The target is a bacterial plasmid stabilization system protein.

Target sequence: MPQLIWTPAALQDIQRLYRFLAEKDLNSAKRAVATIRHSVNILAHQPQVGRPVEEMDTEFREWPIDFGNSGYIALYHFDGHTAVLLAVRHQSEAGY

Starting nanobody binder, numbered sequentially along the chain: QVQLVETGGGLVQPGGSLRLSCTASGFTFSYGEMNWVRQAPGKGLEWLSGIIVKIRFKSYADSVKGRFTISRDNAKNTLYLQMNSLQPDDTAVYFCARDDELKPSVEGLDFDYWGQGTQVTVSS

Predicted structure:
């Protein structure tokens, strides 16, 4: 049975990204969170769509998420059965 | 029977270091997910760091990244938080917390088990 598990770290990332945008434009912040949540839903059904991450074990994958002129990157782990969302960052941020 | 006990808190000067320990009893060494959380005076809970044992993945909040390091010692059934470059803003009660297994979660810090906390005070 496919499922996507959200870690506490990934949830805190969403809150961090929301607060950053909400200081500038509350409507953009709401749309960004909705876009991220909607986009990562594919990982519950097609967890192999993400790209491998260099210098990590083969089960770690990244999923890019488009938003306006920028985007986000979701880091997840897939062991063949369960997808676990580990982190979400803005594409301009350095690392995890 | 299940217990998490934090130790290692205390008073430290700005720029100093402390290592917190969380000793577990009543369950086995291999946990699904272990976390450090703090609560500053008059404030809500702040998640700091987590480790997912099964996949050996560590994560940190931006506020502590580069300064704090989470680790564990399988033989001692102990989780650690090494805190460097401490500042007055780091003053808080620090808790360790865990879930027995990874599971879907909604917003919030709703862990299965919590320790009693250890006070860290950073002051001149």
């Amino acid at each position: 049975m496919p499922q996507l598990i959200w870690t506490p770290a990934a949830l805190q990332d969403i809150q961090r990204l929301y607060r950053f945008l909400a200081e500038k434009d509350l409507n953009s912040a709401k749309r960004a969170v909705a876009t991220i949540r909607h986009s990562v839903n594919i990982l519950a059904h097609q967890p192999q769509v993400g790209r491998p991450v260099e210098e990590m074990d083969t089960e770690f994958r990244e999923w890019p998420i488009d938003f306006g002129n920028s985007g986000y990157i979701a880091l997840y782990h897939f062991d063949g059965h369960t997808a676990v969302l580990l982190a979400v960052r803005h594409q301009s941020e350095a690392g995890y | 029977q299940v217990q998490l006990v934090e130790t290692g808190g205390g008073l430290v000067q700005p720029g100093g270091s402390l290592r917190l320990s969380c000793t577990a009893s009543g369950f086995t060494f291999s946990y699904g997910e272990m976390n450090w959380v703090r609560q500053a005076p008059g404030k809500g809970l702040e998640w700091l760091s987590g480790i997912i044992v099964k996949i050996r993945f560590k994560s940190y909040a931006d506020s502590v990244k580069g300064r704090f390091t989470i680790s564990r010692d399988n033989a001692k059934n102990t989780l650690y938080l090494q805190m460097n470059s401490l500042q007055p803003d780091d003053t808080a009660v620090y808790f360790c917390a865990r879930d027995d297994e990874l599971k879907p979660s909604v917003e919030g810090l709703d862990f299965d088990y919590w320790g009693q906390g250890t006070q860290v005070t950073v002051s001149s």

All structures and effects on binding here are computed rather than measured, with each outcome reflecting how a predicted interface is rated.

Trial 1. What does p.Asp100Glu + p.Val106Gly do in the binder's CDR3 loop?

Result: The pair is expected to enhance affinity and becomes the running best. The starting design has no reliable placement on the target, but this variant does. Binder Gly106 grazes target Trp6 and Leu11, while binder Glu100 makes no lasting contact. Removing the branched valine may give the loop room to settle, though neither substitution is tested alone.

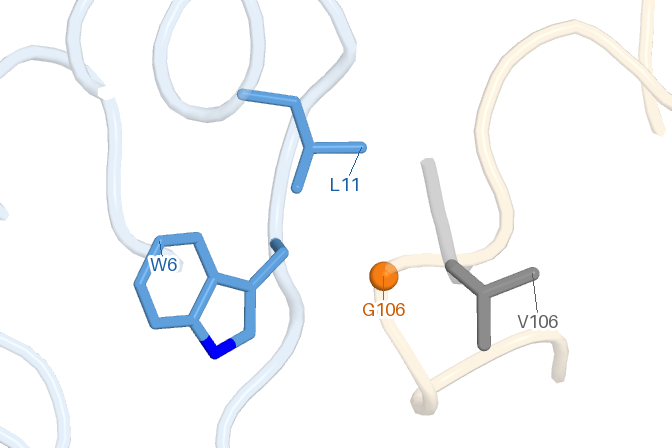
Binder p.Val106Gly beside target Trp6 and Leu11, with the old side chain in gray, the new residue in orange and target residues in blue. These views use one predicted model apiece and draw its polar contacts as dashes; the description keeps to bonds found in a majority of the models.

Trial 2. How does p.Asn35Met + p.Ile55Gln + p.Gly106Tyr fare, with one substitution in each CDR?

Result: The modelled interaction gets much weaker, and the running best stays. Beforehand, binder Ile55 rests against target Phe60, His77 and Leu86, and binder Asn35 skims target Pro8. The variant has no dependable pose. A polar amide on that largely nonpolar patch could be costly, as could a bulky ring replacing glycine.

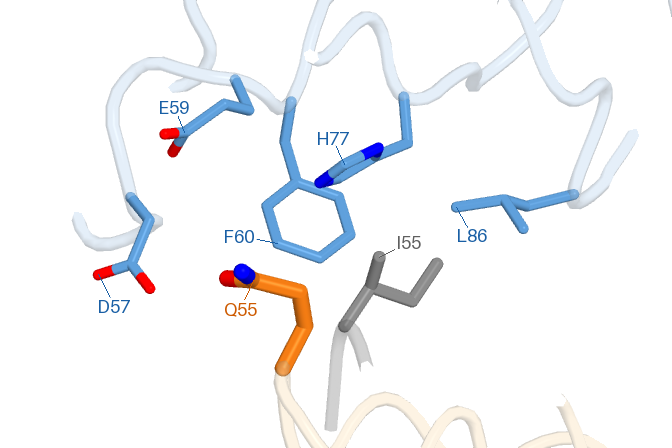
Binder p.Ile55Gln with target Asp57, Glu59, Phe60, His77 and Leu86.

Trial 3. What about two leucines, p.Ile55Leu + p.Gly106Leu, in CDR2 and CDR3?

Result: The predicted effect is negative, so neither is kept. The binder can no longer be placed with confidence. Leucine preserves the hydrophobic character that faces target Phe60, His77 and Leu86, but it branches differently from isoleucine. At binder position 106 it may crowd target Trp6 and Leu11 or restrict the loop.

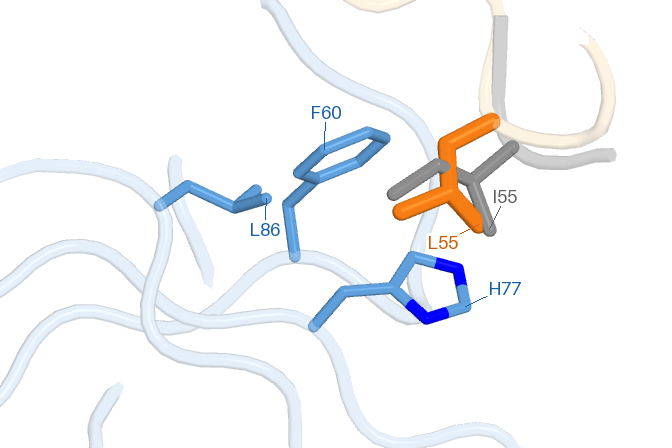
Binder p.Ile55Leu with target Phe60, His77 and Leu86.

Trial 4. What follows from p.Lys54Gly + p.Phe57Ile + p.Ser59Asp, all in CDR2?

Result: This set is expected to reduce affinity sharply and is dropped. In the running best, binder Phe57 lies against target Phe60, Leu75 and Leu86, whereas binder Lys54 and Ser59 only brush target Asp79 and Ala9, respectively. No convincing pose remains. Losing the aromatic ring is a plausible cause, although the other substitutions may contribute.

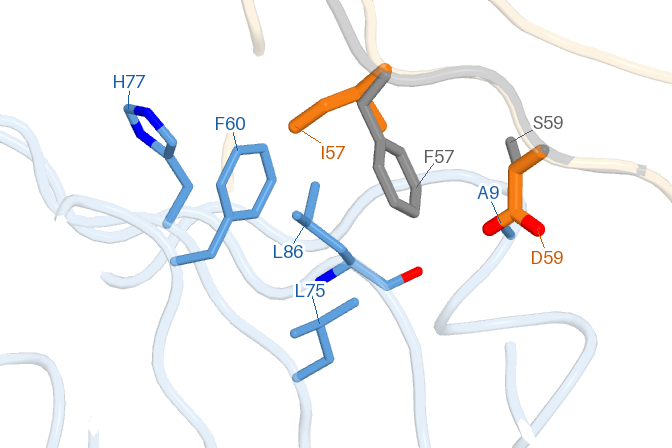
Binder p.Phe57Ile + p.Ser59Asp, overlaid on the earlier design's pose, with target Ala9, Phe60, Leu75, His77 and Leu86.

Trial 5. What happens when two binder phenylalanines change, in p.Phe57Val + p.Phe111Tyr?

Result: The predicted effect is strongly negative, leaving the running best in place. The variant's position on the target is uncertain. Valine probably cannot span target Phe60, Leu75 and Leu86 as the ring does. In CDR3, binder Phe111 sits against target Pro8, where tyrosine's added hydroxyl may be hard to accommodate.

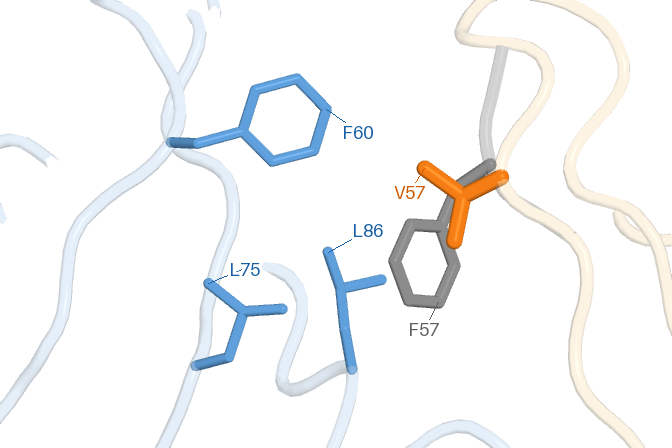
Binder p.Phe57Val with target Phe60, Leu75 and Leu86.

Trial 6. What does p.Ile55Phe do alone in CDR2?

Result: The modelled interaction gets weaker, and the variant is set aside. Isoleucine's packing against target Phe60, His77 and Leu86 gives way to an ill-defined pose. Both side chains are hydrophobic, so the larger, flatter ring may simply fit poorly with the loops as they stand.

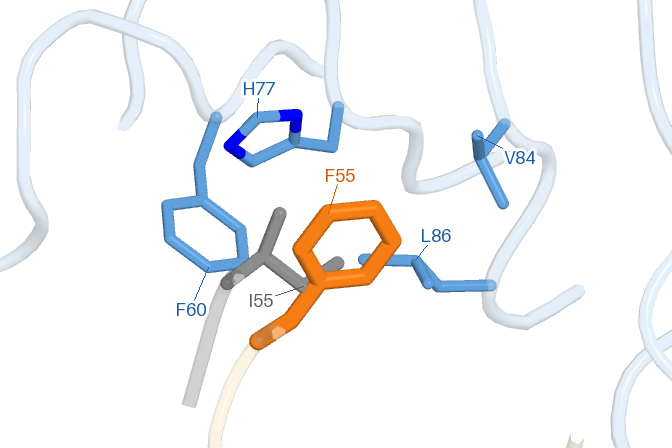
Binder p.Ile55Phe with target Phe60, His77, Val84 and Leu86.

Trial 7. How does the design respond to p.Phe57Gly + p.Glu107Leu, in CDR2 and CDR3?

Result: A large drop in affinity is expected, and the running best holds. The complex has no trustworthy arrangement. Glycine removes the whole side chain that covers target Phe60, Leu75 and Leu86, which seems a greater loss than altering binder Glu107 and its glancing contact with target Leu11.

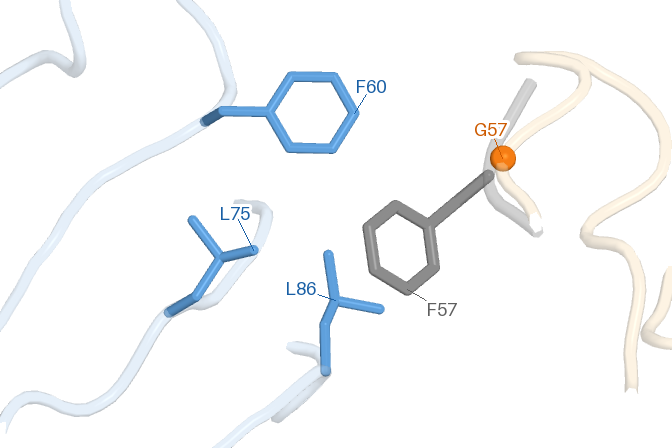
Binder p.Phe57Gly, overlaid on the earlier design's pose, with target Phe60, Leu75 and Leu86.

Trial 8. What comes of p.Val53Phe + p.Ile55Phe + p.Pro104Ser, across CDR2 and CDR3?

Result: The modelled interaction gets stronger, and all three enter the running best. Binder Pro104 leans on target Gln3, whereas its serine replacement hydrogen-bonds to the backbone of target Leu4 and Trp6. Next door, binder Ser105 gains a backbone-to-backbone hydrogen bond with target Trp6 and packs against target Pro8. Binder framework residue Asp62 now meets target Arg16.

Binder position 55 keeps target His77 and Leu86 as partners and trades Phe60 for Val84, while binder position 53 has no steady contact before or after. Since p.Ile55Phe alone is unfavorable, one or both companions must make the difference. The new hydrogen bonds point to serine without proving its role.

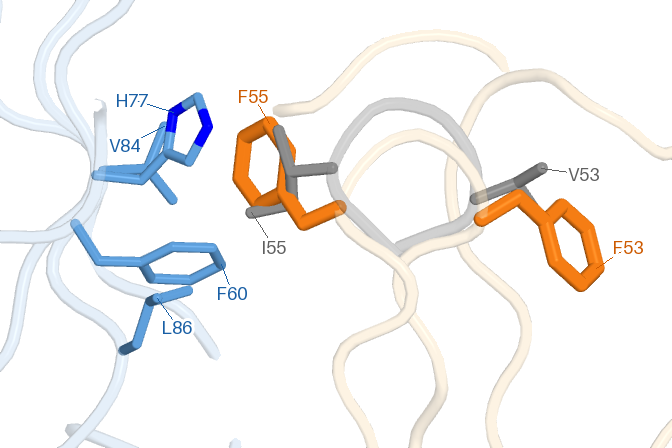
Binder p.Val53Phe + p.Ile55Phe with target Phe60, His77, Val84 and Leu86.

Trial 9. What is the effect of p.Ser104Val in CDR3?

Result: It is expected to reduce affinity greatly, so serine stays. Valine has no hydroxyl to offer the backbone of target Leu4 and Trp6, and the binder loses its defined pose. This single substitution shows that the position matters, probably through hydrogen bonding, small size or both.

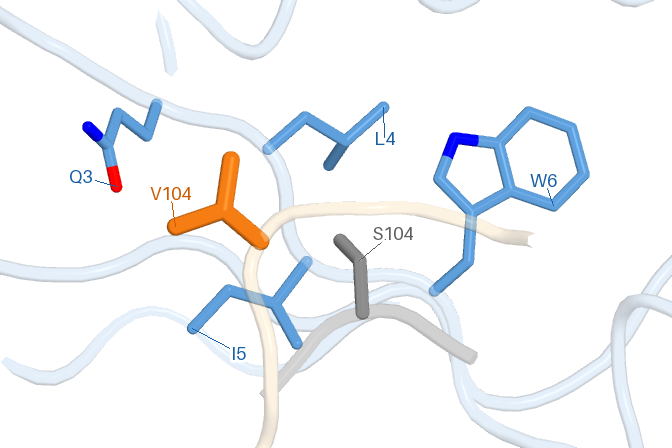
Binder p.Ser104Val with target Gln3, Leu4, Ile5 and Trp6.

Trial 10. Where does p.Ser59Ala + p.Phe111Tyr lead, removing a hydroxyl from CDR2 and adding one to CDR3?

Result: The modelled interaction becomes far weaker, and both are discarded. Binder Ser59 has only a light contact with target Ala9, while binder Phe111 packs against target Pro8. After the change, no placement is reliable. Tyrosine at 111 again accompanies a large loss, suggesting that the site prefers a plain ring, but again it has company.

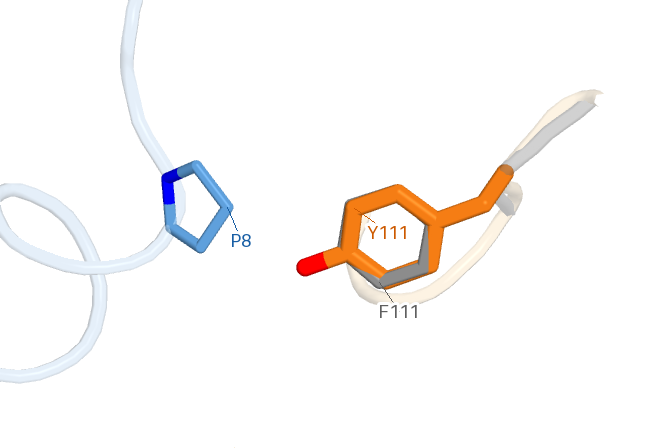
Binder p.Phe111Tyr, overlaid on the earlier design's pose, with target Pro8.

Trial 11. How does p.Lys103Tyr + p.Gly106Ile play out in CDR3?

Result: The predicted effect is heavily negative, and the running best is unchanged. Binder Lys103 skims target Ile5 and Trp6, and binder Gly106 skims target Leu11, but the variant finds no settled pose. These positions flank the binder's hydrogen-bonding Ser104 and Ser105, so added bulk could push that segment out of line.

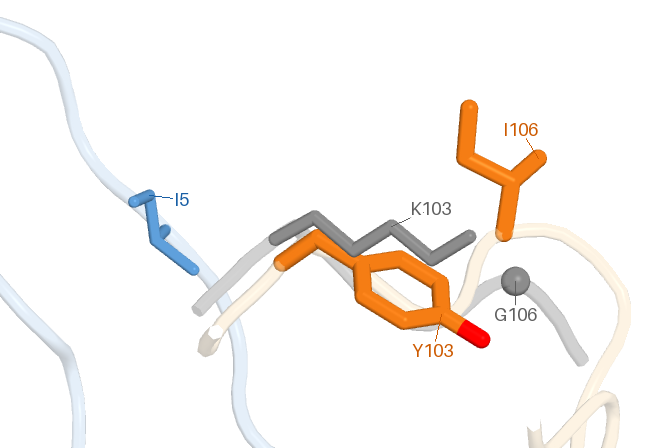
Binder p.Lys103Tyr + p.Gly106Ile with target Ile5.

Trial 12. What does p.Asp99Asn + p.Ser105Thr bring to the same loop?

Result: The predicted effect is positive, and both carry forward. Like the serine before it, binder Thr105 pairs its backbone with that of target Trp6 and rests on target Pro8. Binder position 99 has no stable contact in either form. The contacts do not explain the gain, though removing a charge or adding a branch might steady the loop.

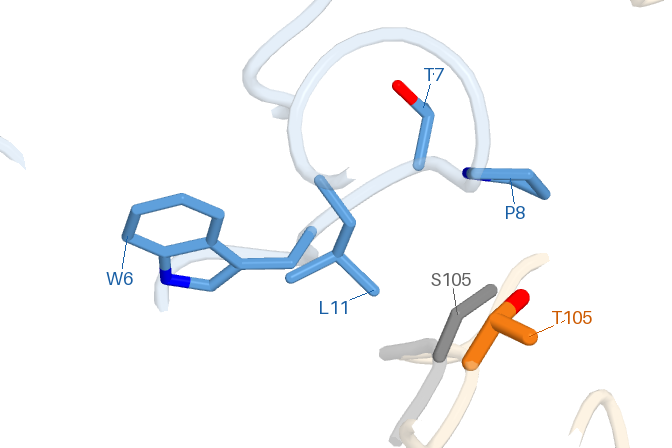
Binder p.Ser105Thr with target Trp6, Thr7, Pro8 and Leu11.

Trial 13. What happens with p.Phe29Leu in CDR1?

Result: This substitution is expected to enhance affinity and joins the running best. Neither side chain holds a contact with the target. Elsewhere, binder Asp62 gains a backbone hydrogen bond to target Gln12 and binder Leu102 settles against target Val84, while binder Thr105 loses its packing with target Pro8. The effect is presumably indirect, perhaps through how the loops sit.

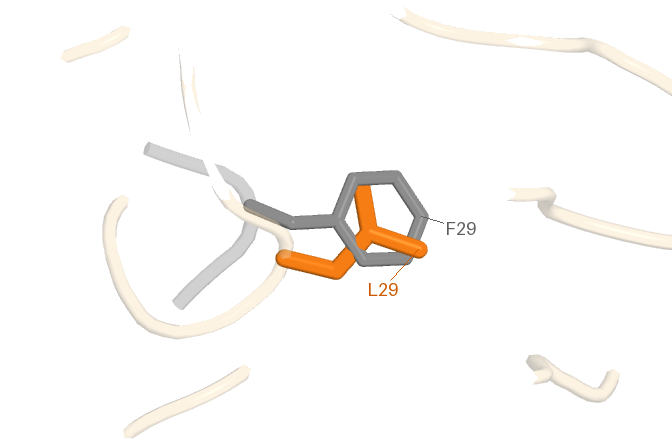
Binder p.Phe29Leu, with no target residue near enough to be drawn.

Trial 14. How does p.Glu107His fare in CDR3?

Result: The modelled interaction weakens, so glutamate remains. Binder Glu107 now lightly touches target Gln15, and histidine makes no consistent contact. So faint a contact explains little, and the loss of negative charge may also matter.

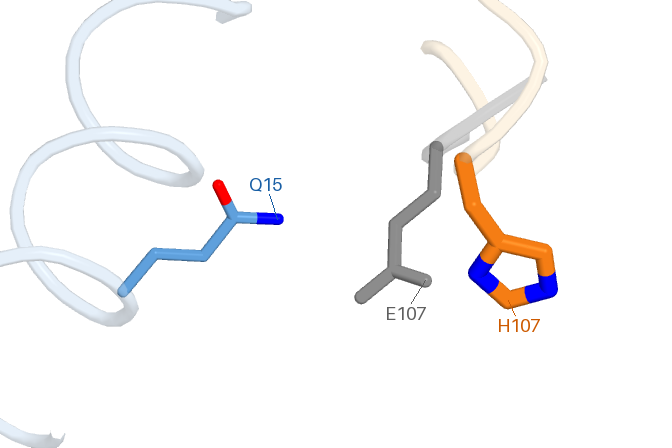
Binder p.Glu107His with target Gln15.

Trial 15. What about the neighboring CDR3 substitutions p.Lys103Arg + p.Ser104Gly?

Result: Affinity is expected to fall steeply, and the pair is dropped. Arginine keeps lysine's charge and its faint contacts with target Ile5 and Trp6. Glycine merely brushes those residues, giving up serine's hydrogen bond to the target Trp6 backbone. The bond from binder Asp62 to target Gln12 also disappears. The missing hydroxyl is the likelier cause, consistent with p.Ser104Val.

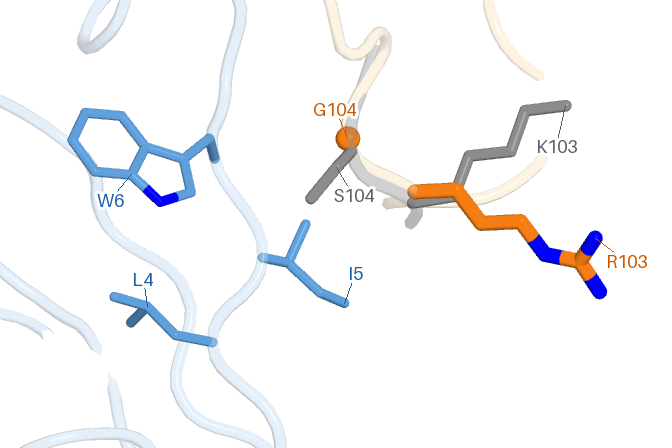
Binder p.Lys103Arg + p.Ser104Gly with target Leu4, Ile5 and Trp6.

Trial 16. What does p.Glu33His + p.Ile52His + p.Ser104Leu do across the three CDRs?

Result: The predicted effect is large and negative, so none is retained. Beforehand, binder Glu33 grazes target Pro8, and binder Ile52 grazes target Thr7 and Leu86. Afterward, the pose is unreliable. Leucine cannot reproduce serine's side-chain bond to the target Trp6 backbone, which may account for the loss, though the histidines could share in it.

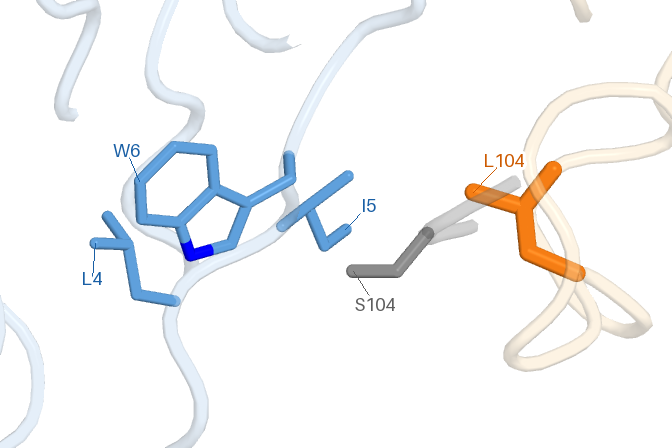
Binder p.Ser104Leu, overlaid on the earlier design's pose, with target Leu4, Ile5 and Trp6.

Trial 17. What follows from two hydrophobic exchanges in CDR3, p.Leu102Ile + p.Phe111Met?

Result: The modelled interaction gets much weaker, and the running best stands. Binder Ile102 still packs against target Val84, but binder Met111 hardly reaches target Pro8. A salt bridge appears between binder Lys54 and target Asp79, while binder Asp62 loses its bond to target Gln12. A flexible methionine may be a poor replacement for a flat ring against proline.

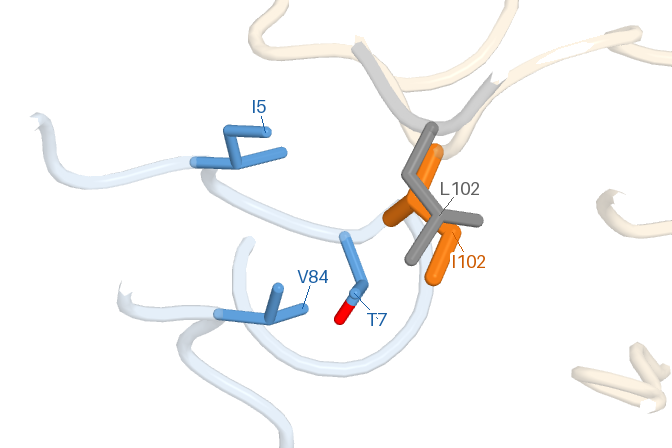
Binder p.Leu102Ile with target Ile5, Thr7 and Val84.

Trial 18. How do two valines in CDR2, p.Ile52Val + p.Phe57Val, affect the design?

Result: They are expected to reduce affinity substantially and are not kept. The variant cannot be positioned confidently. Binder Ile52 has only marginal contacts with target Thr7 and Leu86, so the likelier loss is once more the ring covering target Phe60, Leu75 and Leu86.

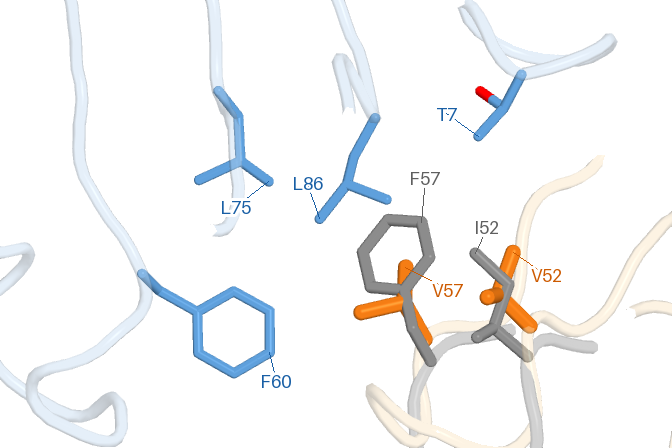
Binder p.Ile52Val + p.Phe57Val with target Thr7, Phe60, Leu75 and Leu86.

The overall best is the design from trial 13: QVQLVETGGGLVQPGGSLRLSCTASGFTLSYGEMNWVRQAPGKGLEWLSGIIFKFRFKSYADSVKGRFTISRDNAKNTLYLQMNSLQPDDTAVYFCARNEELKSTGEGLDFDYWGQGTQVTVSS

It carries p.Phe29Leu + p.Val53Phe + p.Ile55Phe + p.Asp99Asn + p.Asp100Glu + p.Pro104Ser + p.Ser105Thr + p.Val106Gly. Its modelled interaction is far stronger than that of the starting design, although confidence in the predicted interface is only moderate.

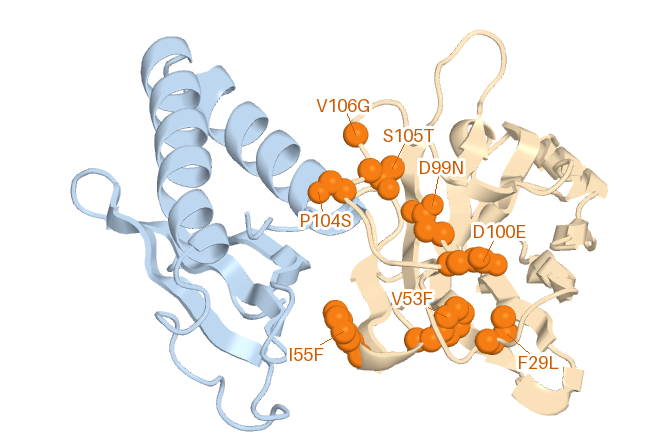
The whole final complex, with the target in pale blue, the binder in pale orange and side chains that differ from the start as orange spheres.

Against this target, the predictions favor hydrophobic cover for its strands. Binder Phe57 lies on target Phe60, Leu75 and Leu86, binder Phe55 on target His77, Val84 and Leu86, and binder Leu102 on target Val84. The ring at 55 depends on context, being unfavorable when introduced alone.

Along the target's helix, they favor aromatic packing and a complementary charge. Binder Phe111 meets target Pro8, and the binder's framework Trp47 meets target Pro8, Ala9 and Gln12. Binder Asp62 forms a salt bridge with target Arg16 and a backbone hydrogen bond to target Gln12. Neither framework position is varied, so their roles rest on contacts alone. At the target's loop, the preference is for a small hydroxyl-bearing side chain, binder Ser104, bonded to the backbone of target Trp6, with glycine nearby at binder position 106.

Single substitutions in the binder argue against valine at 104 and histidine at 107, and for leucine over phenylalanine at 29. With less certainty, because the substitutions come in groups, the predictions also favor avoiding glycine or leucine at 104, smaller nonaromatic residues at 57, tyrosine or methionine at 111, glutamine at 55 and bulk at 106.